Single substitutions in a nanobody that binds an SCP2 domain-containing protein

The target is an SCP2 domain-containing protein from Polyangia, shown here as a sequence that may be one domain of the whole protein, and the binder is a nanobody.

Target sequence: MNDRSNPDHVRVLSRLADYSALAAHLSALGLRQAATMSWTPGSTPDCAEWRGDGVTVQFETDFDTGLKTLTVDGEIEDGWADGLDLMTVAEAELLIGSADKGEALIGLAAARILGAPELEEAVKMRLLDPDFDIGGEAAMAISDIHSRNRRRKRL

Starting nanobody sequence: EVQLQASGGGLVQAGGSLRLSCAASGRTSSNSIMAWFRQAPGKEREFVTAILGDRGLTSYTDSVKGRFTISRDNAKNTVYLEMNSLKPEDTAVYYCATADNIRLGDIEEASGYDYWGQGTQVTVSS

Predicted structure:
């Protein structure tokens, strides 16, 4: 598990992101795949560590939500994520509003990391969801969005 | 404190199969990792496979993929290694190891593991 608190070191991948495209991107940056794990033997990795000179990039898929993240430890060039299939605020908003429970949970988990004020109204609409998992995730996402908005105002 | 008991080694002809067991006693967490390493004569201990957590996230070194299968019986706190299509180059002492908190990048590193079982010899004749 990555122990980083800096939000600029964590990126959220689109739910449609493809591991082989991610691997090609990281390889083109000079990183080497050091470790992988999967829930289904023979499948593409669900978790992976990539290493370069003075840097590691951790790819993780959350078991409960399915959210895909990249976490950087060390120094990496600006623009390293250019061209990656990152989750946008628009994609997250669409997922939060989805009737599909799996999609809603991914969108809400993404909102926690993105922390974008633009997502607040979509997340609020899920606070009253009768599904306990969705309502609980929405409550945590609201808390995270508000916490980041307070930090921005102090700056 | 955790103690590990590895068993199931033996002599087998090339193409044969063996099943190793590693029973853990003592307290382990639901996020513990259990791994198999092996050491051939004159070589360093090398990673073979690992299984992480109660939900069974696994990793395999390339040379054993498709031939070896790691599995875990959480009720017995026991890990199994089913080895099929054995080759003479699989000949080694096999060690099981565990750690309660391990970073993904450390799973293939012997130094990342806290507790080790005694080895069990696997010999594959040609």
């Amino acid at each position: 598990m990555n122990d980083r608190s800096n939000p600029d070191h964590v990126r959220v991948l689109s739910r449609l992101a493809d591991y082989s495209a991610l691997a090609a991107h990281l390889s083109a940056l000079g990183l080497r795949q050091a470790a992988t794990m999967s829930w289904t033997p023979g499948s593409t990795p669900d978790c992976a560590e990539w290493r370069g000179d003075g840097v590691t990039v951790q790819f993780e898929t959350d078991f409960d939500t399915g959210l895909k993240t990249l976490t950087v430890d060390g120094e990496i060039e600006d623009g390293w994520a250019d061209g990656l299939d990152l989750m946008t605020v628009a994609e997250a908003e669409l997922l939060i509003g989805s009737a599909d429970k799996g999609e809603a949970l991914i969108g809400l988990a993404a909102a926690r990391i993105l922390g974008a004020p633009e997502l607040e109204e979509a997340v609020k609409m899920r606070l009253l969801d009768p599904d306990f998992d969705i309502g609980g995730e929405a409550a945590m996402a609201i808390s995270d969005i508000h916490s980041r908005n307070r930090r921005r105002k102090r700056l | 404190e955790v103690q590990l008991q590895a068993s199931g080694g033996g002599l087998v002809q090339a193409g044969g199969s063996l099943r190793l067991s590693c029973a853990a006693s003592g307290r382990t967490s639901s996020n513990s990792i259990m791994a198999w390493f092996r050491q051939a004569p004159g070589k360093e201990r090398e990673f073979v496979t690992a299984i992480l957590g109660d939900r069974g996230l696994t990793s395999y070194t390339d040379s054993v993929k498709g031939r070896f299968t790691i599995s875990r019986d959480n009720a017995k706190n026991t890990v199994y290694l089913e080895m099929n299509s054995l080759k003479p180059e699989d000949t080694a002492v096999y060690y099981c190891a565990t750690a309660d908190n391990i970073r993904l990048g450390d799973i293939e590193e012997a130094s990342g593991y806290d507790y080790w079982g005694q080895g069990t010899q696997v010999t594959v004749s040609s």

Both the structures and the changes in binding described here come from computation, with a model judging predicted interfaces, and none of it has been measured. Residues are numbered sequentially along each chain as shown.

The first step is R55K, in the nanobody's second binding loop, CDR2. In the starting design, binder R55 rests against target F63 and forms a salt bridge with target D64. Predicted binding affinity following R55K turns out higher, and the substitution is carried forward. K55 keeps both contacts, as expected of a side chain that is also long and positively charged. Elsewhere, binder R103 gains a salt bridge with target E49, and this added charge pairing may account for the gain.

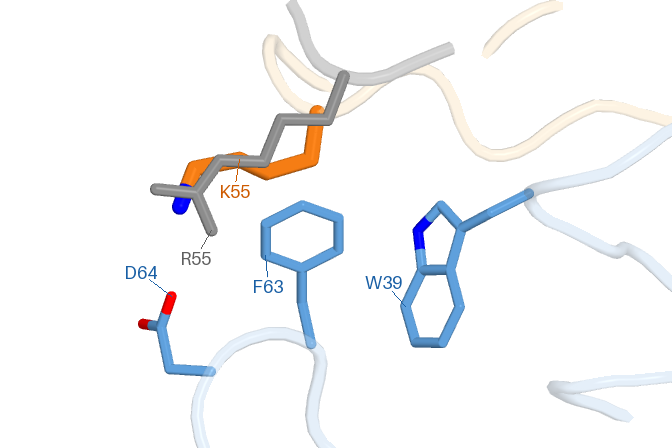
R55K in close-up with target residues W39, F63 and D64; the old side chain is gray, the new one orange and the target's residues blue. Dashes in these pictures mark polar contacts in a single prediction; a bond that most other predictions lack is treated as absent in the text.

The next step moves to the third binding loop, CDR3, with G105Q. Glycine has no side chain, and binder G105 meets the target through its own backbone, which hydrogen-bonds to target E49. The short version for G105Q: likely much worse binding. The current lead stays as it was. The model finds no dependable placement for the variant, so there are no new contacts to read. A plausible reason is that glutamine brings a sizeable side chain to a place where the backbone itself meets the target.

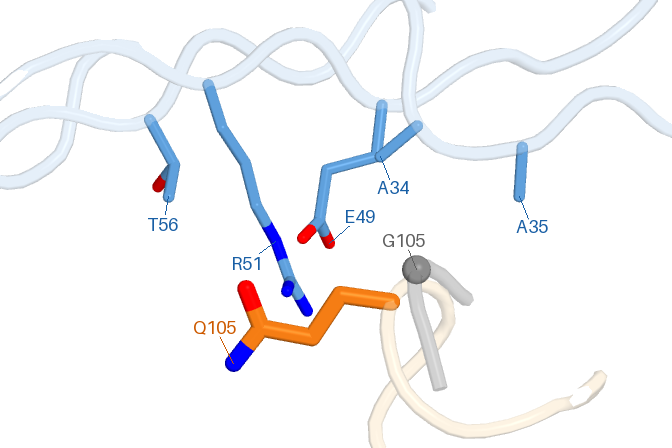
G105Q laid onto the earlier design's pose, with target residues A34, A35, E49, R51 and T56.

T58L returns to CDR2. Binder T58 pairs backbone to backbone with target S38, a residue on a strand, and its side chain adds a hydrogen bond to the backbone of the same residue. T58L: a far worse binder, by prediction. The substitution is dropped. The modelled complex is too uncertain to assign contacts to L58. Leucine cannot make the hydrogen bond that threonine's side chain supplies, which probably contributes to the loss.

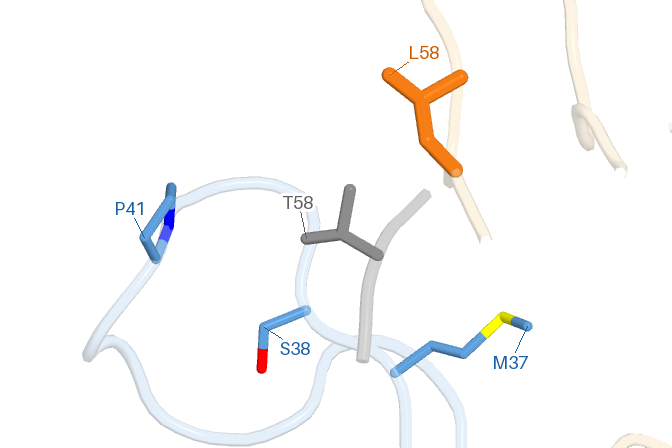
T58L in close-up, with target residues M37, S38 and P41.

T58F tests an aromatic ring at the same position, again in place of a threonine that holds target S38 through both backbone and side chain. Predicted binding affinity following T58F turns out lower, though the drop is smaller than with leucine, and the current lead is kept. F58 retains the backbone pairing with S38 and gains packing against target W39 and P41. The side chain's hydrogen bond is gone, and the new nonpolar contact apparently does not make up for it.

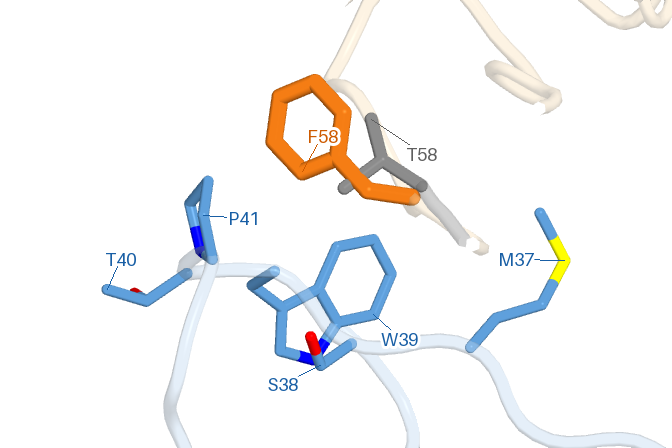
T58F in close-up, with target residues M37, S38, W39, T40 and P41.

A50V concerns a small CDR2 residue at the margin of the interface. Binder A50 makes only slight contact with target M37. The short version for A50V: likely much worse binding. The substitution is not kept. No trustworthy pose emerges for V50. So large a predicted loss is hard to derive from so minor a contact, and the contacts do not explain it.

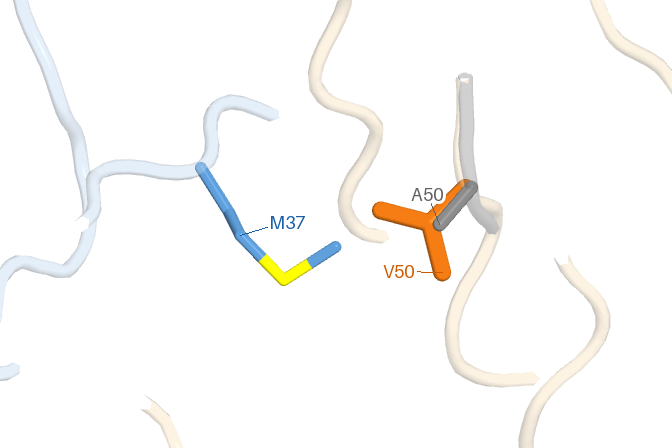
A50V laid onto the earlier design's pose, with target residue M37.

L57Y changes a CDR2 residue with a broad nonpolar footprint. In the current lead, binder L57 packs against target M37, S38, W39 and C47. L57Y: a far worse binder, by prediction. The lead is unchanged. The model cannot place Y57 with confidence. Tyrosine is larger than leucine, and its rigid ring and polar hydroxyl may suit this mostly nonpolar contact poorly.

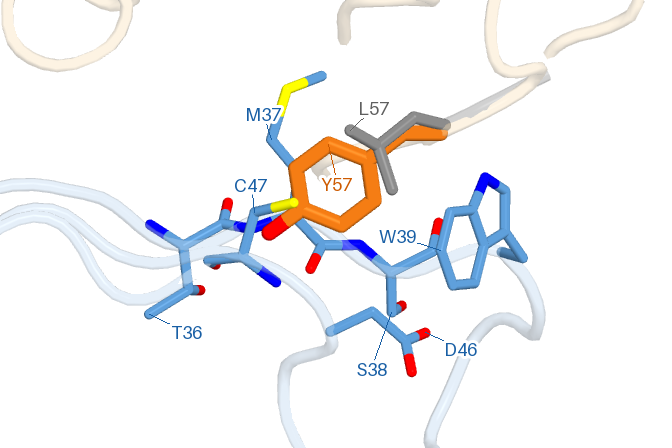
L57Y laid onto the earlier design's pose, with target residues T36, M37, S38, W39, D46 and C47.

L57M tries a flexible, nonpolar side chain of similar size at that position, where leucine covers the same four target residues. Predicted binding affinity following L57M turns out essentially unchanged, so L57 remains in the current lead. M57 packs against M37, S38, W39 and C47, just as leucine does. Similar size and nonpolar character probably make the two interchangeable here.

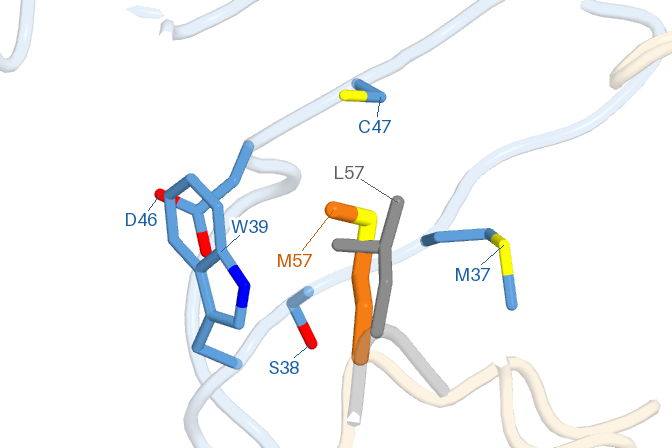
L57M in close-up, with target residues M37, S38, W39, D46 and C47.

S59L is a step two residues further along the chain. Binder S59 uses its side chain to hydrogen-bond to the backbone of target T36, and it also packs against target M37. The short version for S59L: likely much worse binding. Serine stays. The variant has no reliable modelled pose. Leucine has no polar group with which to replace serine's hydrogen bond, a likely part of the cost.

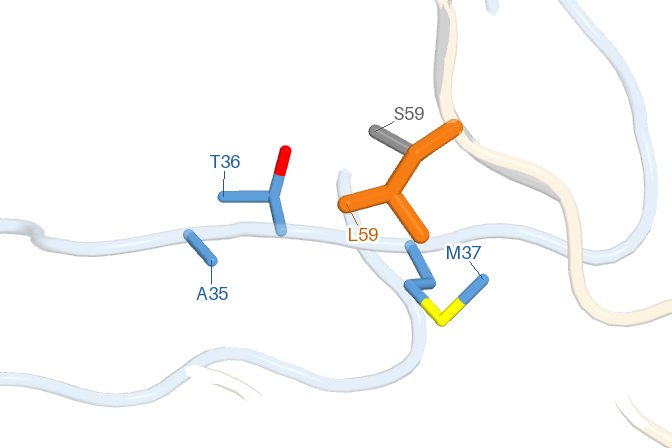
S59L laid onto the earlier design's pose, with target residues A35, T36 and M37.

L57D places a negative charge where binder L57 packs against target M37, S38, W39 and C47. L57D: a far worse binder, by prediction. The current lead still carries leucine. The interface is not modelled with any certainty once D57 is in place. A charged, strongly water-loving side chain is probably a poor replacement for leucine in this largely nonpolar contact.

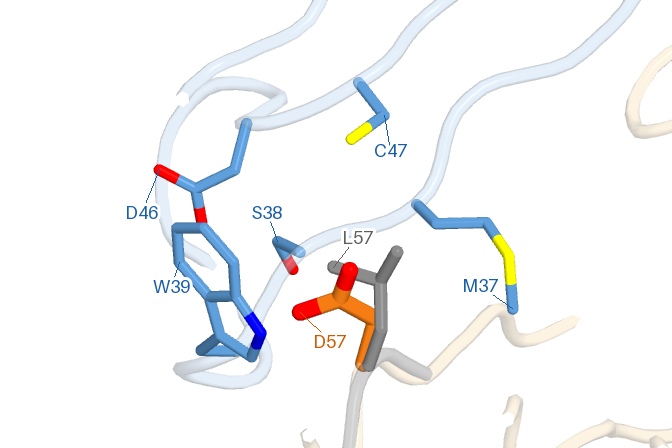
L57D laid onto the earlier design's pose, with target residues M37, S38, W39, D46 and C47.

K55F revisits the position changed in the first step. Binder K55 packs against target F63 and pairs its positive charge with target D64. Predicted binding affinity following K55F turns out far lower, and lysine is retained. No convincing placement of F55 results. Phenylalanine could in principle stack against F63, but it carries no charge to pair with D64, and that loss may well matter.

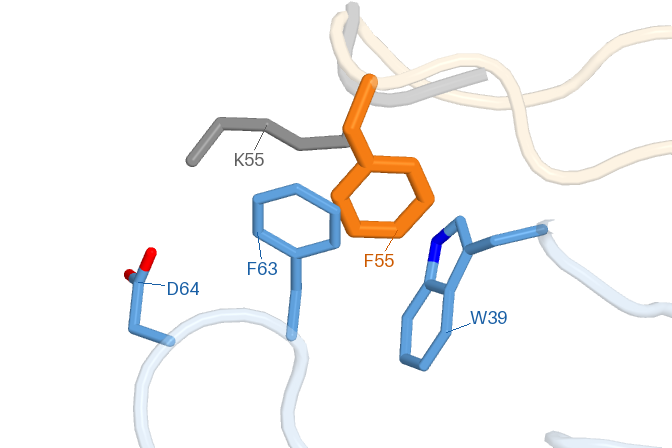
K55F laid onto the earlier design's pose, with target residues W39, F63 and D64.

S59F puts an aromatic ring where binder S59 hydrogen-bonds to the backbone of target T36 and touches target M37. The short version for S59F: likely much worse binding. The lead does not change. F59 cannot be positioned reliably in the model. Like leucine, phenylalanine lacks the hydroxyl that serves serine here, so the same loss of a hydrogen bond is a reasonable inference.

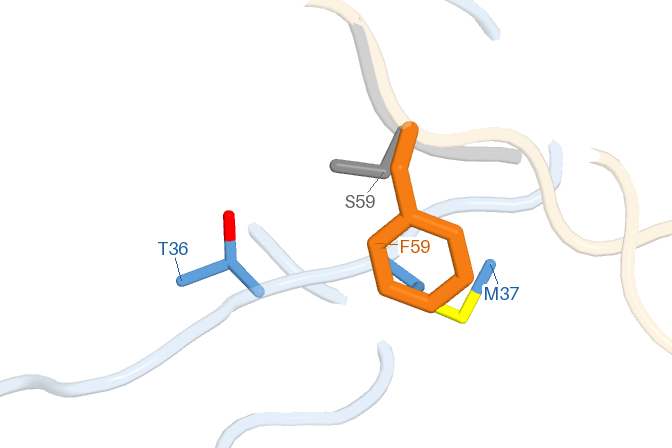
S59F laid onto the earlier design's pose, with target residues T36 and M37.

L52K exchanges a nonpolar CDR2 side chain for a charged one. Binder L52 packs against target M37 and makes no other listed contact. L52K: a better binder, by prediction. It becomes part of the current lead. K52 still packs against M37, which the long carbon chain of lysine allows. No new partner appears for its charge, so the contacts show how the substitution is tolerated but not why it is favored.

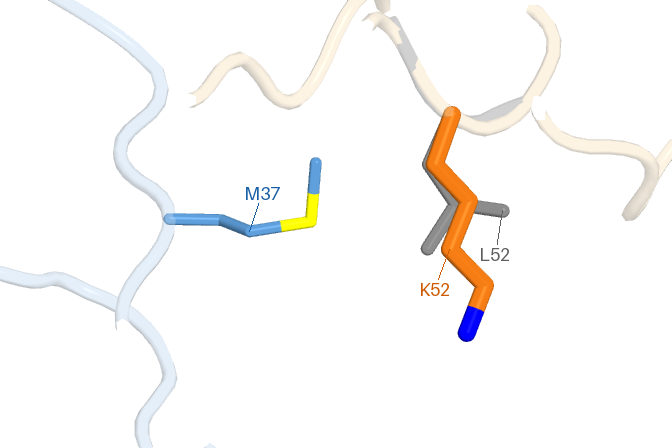
L52K in close-up, with target residue M37.

L104W enlarges a central CDR3 residue. Binder L104 packs against target A35, M37, C47, A48 and E49, reaching across neighboring strands. Predicted binding affinity following L104W turns out far lower, and leucine is kept. The model gives no firm pose for W104. Tryptophan is much bulkier than leucine, and the extra size is probably hard to fit at so closely surrounded a position.

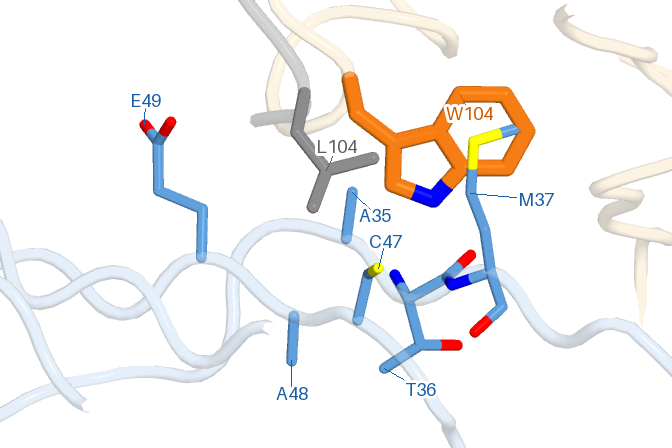
L104W laid onto the earlier design's pose, with target residues A35, T36, M37, C47, A48 and E49.

E108Y also lies in CDR3. Binder E108 has no lasting contact with the target, so its negative charge has no partner there. The short version for E108Y: likely better binding. The substitution joins the current lead. Y108 packs against target A35, and its side chain hydrogen-bonds to the backbone of target T36. Tyrosine offers both a ring and a hydroxyl, and these new contacts plausibly underlie the gain.

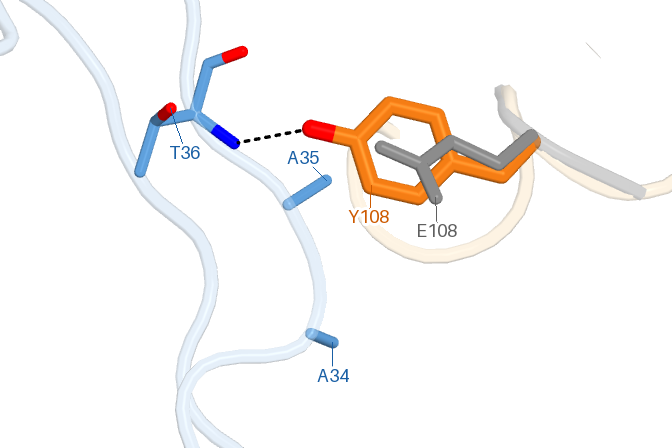
E108Y in close-up, with target residues A34, A35 and T36.

A50N comes back to the small residue that makes slight contact with target M37. A50N: no real change in binding, by prediction. Alanine therefore stays. N50 touches M37 as lightly as alanine does. Elsewhere, binder S59 loses its hydrogen bond to the backbone of T36, and binder L104 loses its packing on A35. The contacts do not show what offsets these losses.

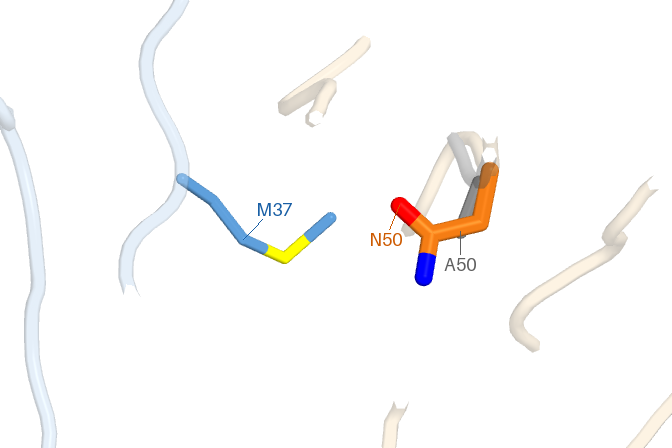
A50N in close-up, with target residue M37.

The best design overall is the lead after E108Y, carrying R55K, L52K and E108Y together. It is predicted to bind far better than the starting design.

Final nanobody sequence: EVQLQASGGGLVQAGGSLRLSCAASGRTSSNSIMAWFRQAPGKEREFVTAIKGDKGLTSYTDSVKGRFTISRDNAKNTVYLEMNSLKPEDTAVYYCATADNIRLGDIYEASGYDYWGQGTQVTVSS

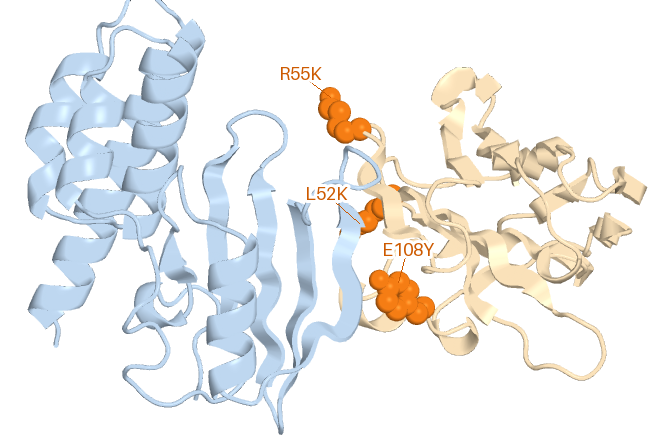
The whole final complex, with the target pale blue, the binder pale orange and the side chains that differ from the start shown as orange spheres.

What this target wants from a binder, as far as the predictions go, is a close match to the exposed strand residues from A35 to S38 and to the neighboring stretch from C47 to E49. At position 57 they favor a nonpolar, non-aromatic side chain such as leucine or methionine, and disfavor tyrosine and aspartate. At position 104 they favor leucine over the bulkier tryptophan. Positions 58 and 59 call for small side chains that can hydrogen-bond, threonine and serine, to reach the backbone of S38 and T36; leucine and phenylalanine do worse at both. G105 is best left as glycine, judging by the one replacement tried.

Around the edge, position 55 favors a positive charge near D64, with lysine ahead of arginine and phenylalanine far behind. In the final model K55 is listed as packing on W39 and F63, without the salt bridge, so the role of that charge remains uncertain. Lysine is also favored at position 52, for reasons the contacts leave open, and tyrosine at position 108, where it reaches A35 and T36. Position 50 accepts asparagine but not valine, so size alone is no guide there. Binder R103 and D106, which pair with target E49 and R51 in the final model, were never varied; keeping them is a sensible precaution rather than a tested lesson.